# An antibody Fv against the acidic helices of a DUF4164 protein

The site posed a mixed chemical problem. Its helices displayed aliphatic side chains among many carboxylates, so a binder had to cover nonpolar surface without stranding charged groups away from water. The target was a DUF4164 domain-containing protein from Hyphomicrobiales, possibly just one domain of it.

Target sequence: MAGTRTLSEIEARIGIIQDNIRQLIEQATATSGAESEALVSDRIAQQTEELERLTHERDALAKKTS

Starting Fv: VH: QVQLVQSGAEVKKPGSSVKVSCKASGGSISSSIISWVRQAPGQGLEWMGWILPMVGATNYAQKFQGRVIITADESSNTAYMELNSLKSEDTAVYYCAKILSGYETGSPGLGIWVFGIWGQGTMVTVSS VL: DIVLTQTPLSLPVSLGDQASISCRSSQSLVNIIGDTELHWYLQKPGQSPKLLIYKASNRASGVPDRFSGSGSGTDFTLKISRVEAEDLGVYFCSQGLRYDSFTFGAGTKLELK

The two are predicted to dock like this:
Amino acid sequence: MAGTRTLSEIEARIGIIQDNIRQLIEQATATSGAESEALVSDRIAQQTEELERLTHERDALAKKTS
Amino acid sequence: QVQLVQSGAEVKKPGSSVKVSCKASGGSISSSIISWVRQAPGQGLEWMGWILPMVGATNYAQKFQGRVIITADESSNTAYMELNSLKSEDTAVYYCAKILSGYETGSPGLGIWVFGIWGQGTMVTVSS
Amino acid sequence: DIVLTQTPLSLPVSLGDQASISCRSSQSLVNIIGDTELHWYLQKPGQSPKLLIYKASNRASGVPDRFSGSGSGTDFTLKISRVEAEDLGVYFCSQGLRYDSFTFGAGTKLELK
């Protein structure tokens, strides 16, 4: 179980990360402040890195299971 | 390793528009932040905006808000930058660049806003 | 916008010299987590910019160790211990503190005397 993910599990995690990024951007535009924007900037970059990693994993798995 | 290849040089008249393409290979643009930066002849670098295609998010530099449109076509793995109402001051080389990730550097959790991979540039000349 | 001021704008050198380039920011580039969002690029003649140093002091892949970056807060320095011909070009500092605003220094041209 550990270290093996299904395509469905990976896609669900991708969806969560997409939603997190959307919410981060919405929150930043709704509240202004240098501290808030700096924190949001770090979080967007971190979430985008995870999104890139999961997307690569999804594509690799889809080739093997097709 | 991701590579970015841009469309060819263009000559435009004032008041017209230009659309520059940036095609990625060796990786998907869907989950990448693709940015556009320009450089007028003999001048420094000026950020224009970015897109994260998979989220449908764009951000534009204040100077270009209302004149620039950044889009992406995930099926062709290509990002686009369109600049409207061109003036002679818009004569520049236009670059696309990908934001670097910890995945690419081997340093997970890096979380940085830096332009790690650049296209070759597209010269846009605006003259009457 | 965060203003980055580079000095000098032109730096004439002989091959083998040590070179030092300064970048000063109008505000602190340290984020809440303590990371410094100051980066350096080299643009050789006729080429696109290439990343040299990220987060003030980290060399990008393939960058020789004669390049080093230092500083924090608002004052930053890029050093080249022994200038080689391939190092000639324009050096830019840049900041990425916020997701919606990125700025660059005006550049420092490293050129032969």

All structures and changes in binding were computed, and no measurement confirmed them. H: and L: mark the antibody's heavy and light chains, each numbered sequentially, and target residues carry no prefix. Each step was compared with the template, the best design up to that point.

## The light-chain loops

Step 1 made the replacement L:Y99→F in CDR-L3. The tyrosine had rested against A28, S41 and I44, with a backbone hydrogen bond to S41. The predicted verdict was an improved binder, which became the template. Phenylalanine kept those contacts and added packing against E37, although L:R98 lost its salt bridge to that residue. The ring probably settled better on this partly nonpolar patch without a hydroxyl to desolvate.

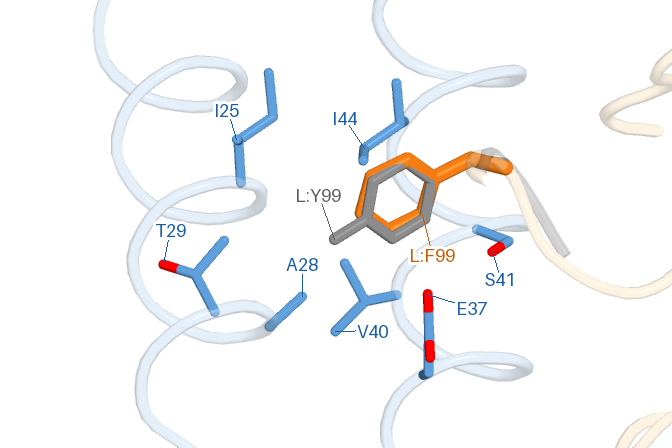
L:Y99→F near A28, E37, S41 and I44, with the old side chain gray, the new one orange and target residues blue. Dashes in these pictures mark polar contacts in a single prediction; the text goes by what most predictions agree on, which may be fewer bonds.

Step 2 tried L:N31→K/L:I32→S in CDR-L1, where the asparagine had hydrogen-bonded to D42 and the isoleucine had touched L39. The call was that predicted binding went up, and both replacements were carried forward. Lysine formed a salt bridge with D42, serine made no steady contact, and L:L97 came against A38. Charge pairing may have helped, but neither replacement was tested alone.

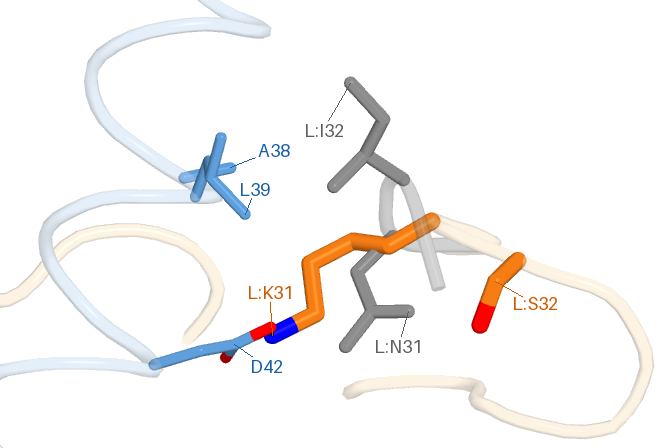
L:N31→K/L:I32→S beside A38, L39 and D42.

Step 3 combined H:P108→G/L:F99→Y. The CDR-H3 proline had only grazed E49, while the phenylalanine had covered A28, E37, S41 and I44. As far as modelled binding went, the pair was detrimental and was dropped. Glycine stayed marginal, tyrosine gave up the E37 contact, and L:L97 left A38. This agreed with step 1, though a looser CDR-H3 could also have contributed.

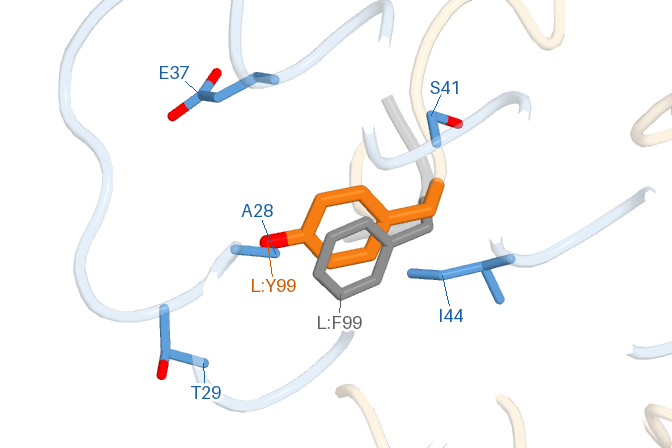
L:F99→Y with A28, E37, S41 and I44.

## CDR-L3 and its heavy-chain neighbors

Step 4 introduced H:I112→V/L:D100→S. The isoleucine had scarcely reached A45, and the aspartate had sat near the like charge of E37. The variant was predicted to be a roughly equivalent binder, so the template stood. Valine remained peripheral, and serine hydrogen-bonded to E37. CDR-H3 traded contacts at Q46 and E49 for one at R53.

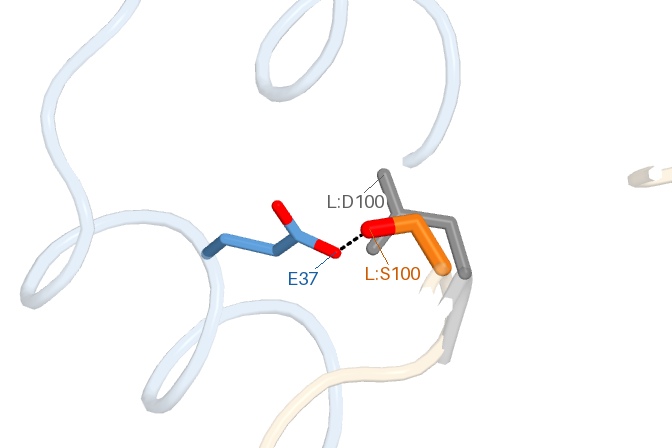
L:D100→S beside E37, from step 4.

Step 5 isolated L:D100→S, again removing the carboxylate near E37. Computed binding came out about flat, and the replacement was not kept. Serine made the same hydrogen bonds as before. Water may already have screened the repulsion, leaving little to gain. The similar outcomes also suggested that H:I112→V had mattered little.

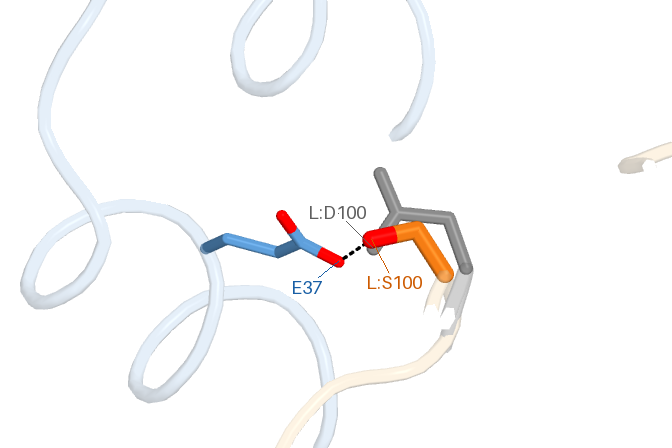
L:D100→S beside E37, from step 5.

Step 6 tried H:P108→R/L:F99→N, changing the proline at the edge of E49 and the ring lying across A28, E37, S41 and I44. For predicted binding, this was detrimental, and the template stayed. Arginine found no salt bridge with E49. Asparagine hydrogen-bonded to S41 but lost the ring's other partners. Reduced nonpolar coverage was a likely cost, though the arginine's share was unknown.

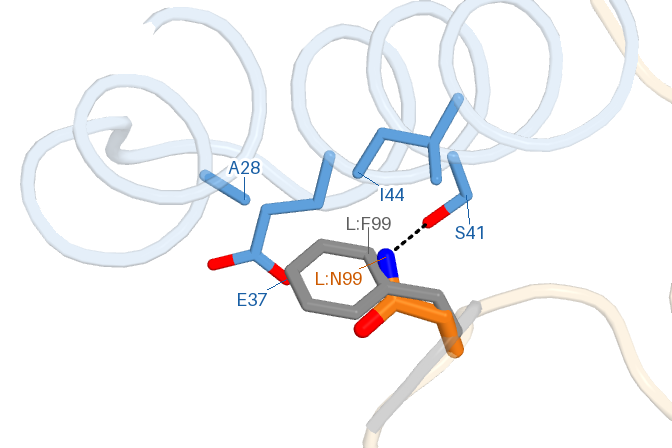
L:F99→N with A28, E37, S41 and I44.

Step 7 paired H:S31→K/L:R98→P. The CDR-H1 serine had fitted against L51, E52 and T55. The arginine had lain along A34 and E37, hydrogen-bonding to the A34 backbone. The modelled verdict was a severely impaired binder, which was discarded. The complex could not be placed reliably, so new contacts were unknown. Lysine may have crowded a snug position, or proline may have distorted CDR-L3.

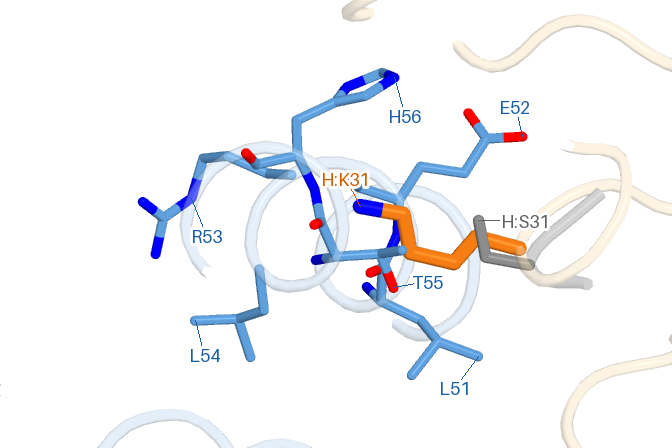
H:S31→K near L51, E52 and T55, with the variant laid onto the earlier design's pose.

## Around the acids D42, E49 and E52

Step 8 made H:S101→T in CDR-H3, where serine had leaned on E49. The call for predicted binding was essentially flat, and the serine stayed. Threonine held the E49 contact and hydrogen-bonded to E52. The position apparently accommodated either small hydroxyl side chain.

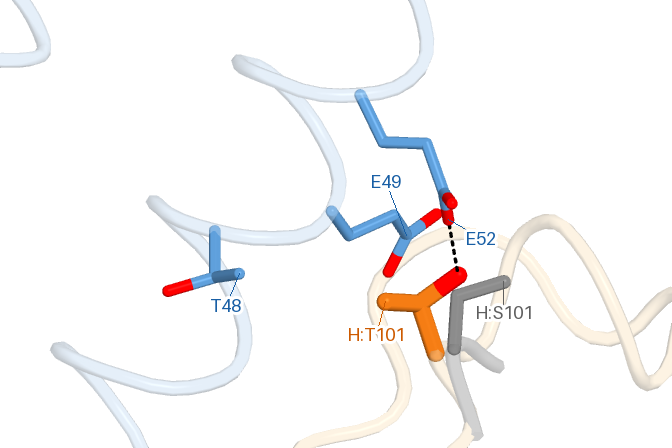
H:S101→T with T48, E49 and E52.

Step 9 tested H:G111→F at a glycine that had brushed D42, A45 and Q46. The replacement was computed to be detrimental to binding and was left behind. The ring packed on A45, but H:L52 lost T48, H:S101 lost E49, and H:G109 lost its backbone hydrogen bond to Q46. The added bulk probably displaced the loop from the helix.

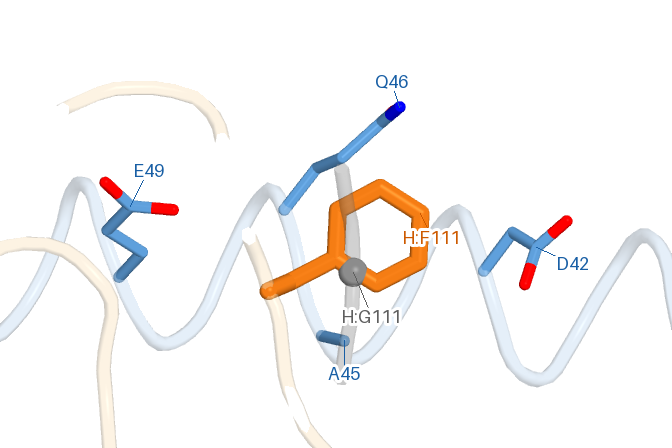
H:G111→F near D42, A45, Q46 and E49.

Step 10 made L:E37→D, shortening a CDR-L1 acid that had lain close to D42. This gave a binder predicted to be about equivalent, and the template was unchanged. Aspartate had no steady target contact, while CDR-H3 gained hydrogen bonds to E49 and H56. As in step 5, easing a like-charge approach seemed to be worth little.

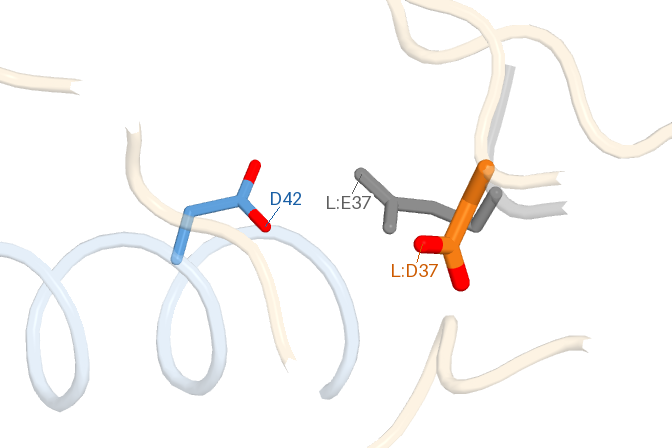
L:E37→D near the target's D42.

## The nonpolar patches and their rims

Step 11 combined H:I112→L/L:F99→L. The isoleucine had been marginal at A45, and the phenylalanine had spanned A28, E37, S41 and I44. Modelled binding went down, so neither replacement was kept. H:L112 stayed marginal, while L:L99 reached A28 and S41 but missed E37 and I44. Hydrophobicity without the ring's reach seemed insufficient, although the heavy-chain change could not be excluded.

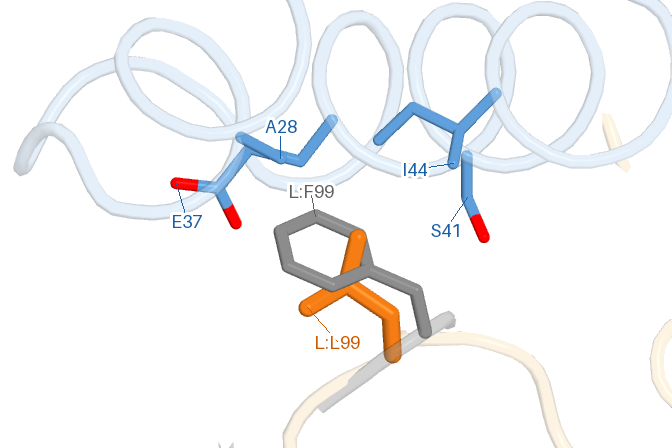
L:F99→L with A28, E37, S41 and I44.

Step 12 introduced H:V55→S/H:S101→G. The CDR-H2 valine had nestled against Q18, I21 and R22, with a backbone hydrogen bond to R22, and the serine had touched E49. As far as predicted binding went, the pair was strongly detrimental and was rejected. H:S55 only skimmed Q18, H:G101 hardly reached E52, and H:L52 shifted from T48 to L51. Uncovering I21 was a plausible cause, but both positions had lost their packing together.

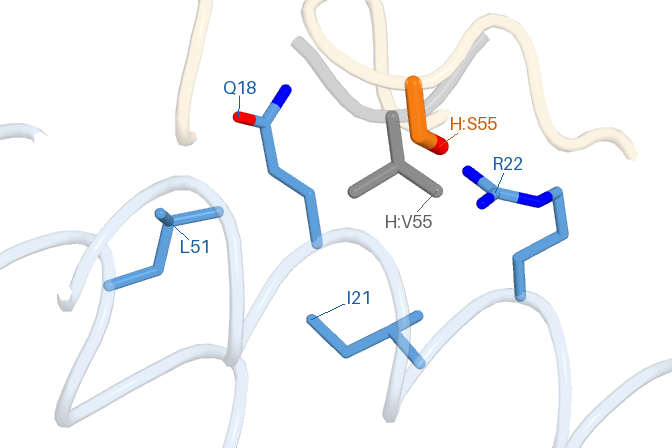
H:V55→S near Q18, I21, R22 and L51.

Step 13 tried H:Y103→S/L:K31→I. In this template the tyrosine had made only glancing contact with E49, and the lysine had formed a salt bridge with D42. The computed verdict was an improved binder, which became the template. Serine hydrogen-bonded to E49 through both side chain and backbone, isoleucine packed against D42, and L:F99 extended to I25. The salt bridge from step 2 therefore appeared dispensable in this setting. A closer fit may have outweighed its loss, but the credit could not be divided.

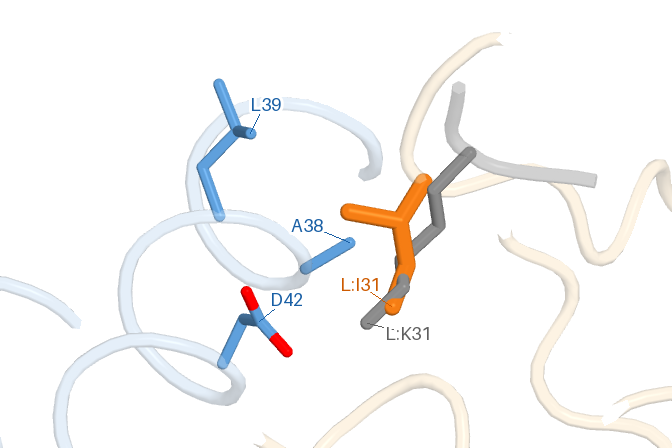
L:K31→I beside A38, L39 and D42.

Step 14 made H:S101→K, at a serine that now touched E49 and hydrogen-bonded to E52. The call was that predicted binding fell, and the serine was retained. Lysine lay along T48, E49 and E52 and formed a salt bridge with E52, while H:K98 lost its own bridge to that residue. The new charge probably just competed with the existing one, and it brought extra bulk where threonine had been tolerated.

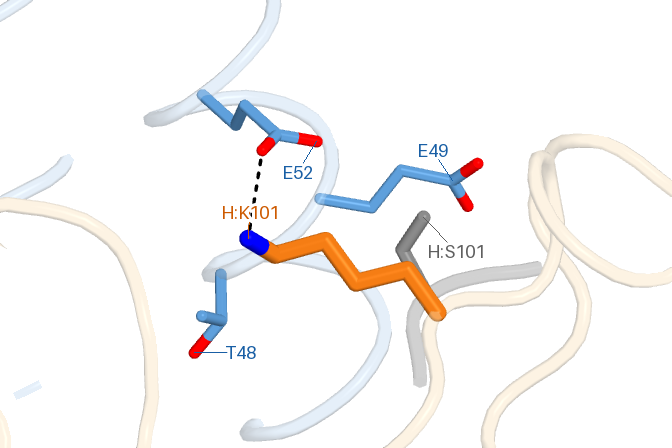
H:S101→K with T48, E49 and E52.

Step 15 paired H:L52→Q/H:G111→Y. The CDR-H2 leucine had packed on I21 and T48, and the glycine had lightly touched D42, A45 and Q46. For modelled binding, the pair was highly detrimental and was set aside. No trustworthy arrangement of the complex emerged. Tyrosine may have obstructed the loop as phenylalanine seemed to in step 9, and a polar glutamine facing I21 may have added to the cost.

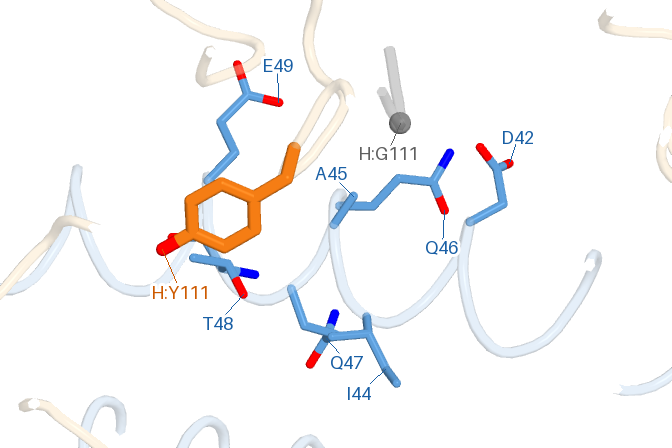
H:G111→Y near D42, A45, Q46 and E49, with the variant laid onto the earlier design's pose.

Step 16 tested L:F99→S alone, removing a ring that now covered I25, A28, E37, S41 and I44. The predicted verdict was a greatly impaired binder, and the template held. Serine hydrogen-bonded to S41 but reached none of the others, and H:K98 lost its salt bridge to E52. As with asparagine, a local hydrogen bond apparently could not replace broad packing.

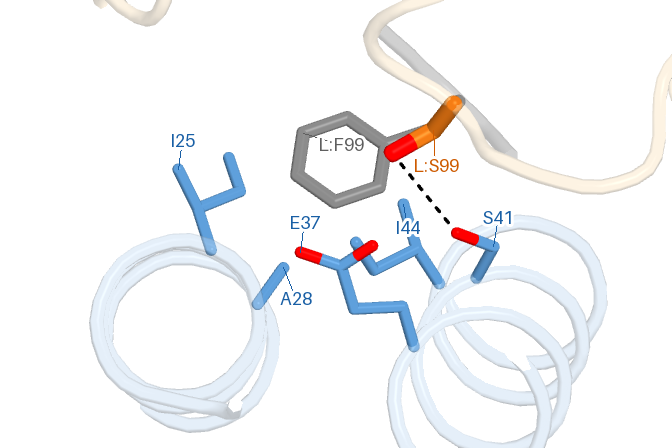
L:F99→S with I25, A28, E37, S41 and I44.

## The whole interface

The best design was the template from step 13, predicted to bind far better than the starting Fv and modelled with a confident interface. Its net replacements were H:Y103→S/L:N31→I/L:I32→S/L:Y99→F.

Final Fv: VH: QVQLVQSGAEVKKPGSSVKVSCKASGGSISSSIISWVRQAPGQGLEWMGWILPMVGATNYAQKFQGRVIITADESSNTAYMELNSLKSEDTAVYYCAKILSGSETGSPGLGIWVFGIWGQGTMVTVSS VL: DIVLTQTPLSLPVSLGDQASISCRSSQSLVISIGDTELHWYLQKPGQSPKLLIYKASNRASGVPDRFSGSGSGTDFTLKISRVEAEDLGVYFCSQGLRFDSFTFGAGTKLELK

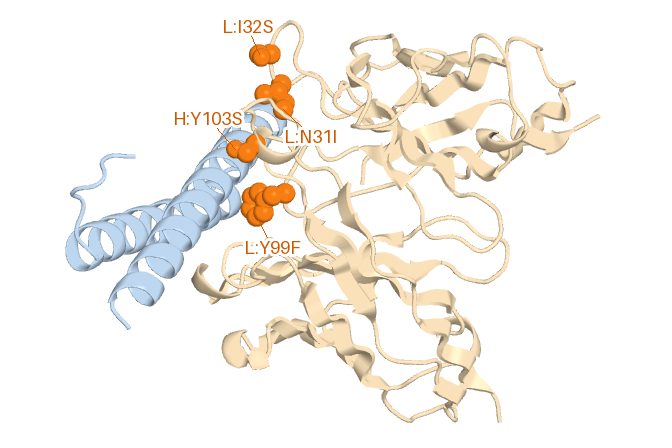
The final complex, with the target pale blue, the binder pale orange and side chains differing from the start as orange spheres.

The predictions most clearly favored phenylalanine at L:99, spread across I25, A28, E37, S41 and I44. Tyrosine was poorer there, as was every variant with a smaller side chain. Beside it, H:W113 covered S41, I44 and A45, though it was never varied. The models also favored keeping aliphatic H:L52 and H:V55 against I21, and keeping H:S31 and L:R98, although these were changed only in pairs.

Along E49 and E52, the predictions favored small hydroxyl side chains: serine or threonine at H:101, and serine at H:103 when accompanied by isoleucine at L:31. H:K98 supplied the charge partner for E52, and H:111 was best left as glycine. The predictions argued against aromatic bulk at H:111, a competing lysine at H:101, and trading nonpolar coverage for a local hydrogen bond. Despite the target's acidity, relieving the like-charge approaches at L:D100 and L:E37 brought no clear predicted gain.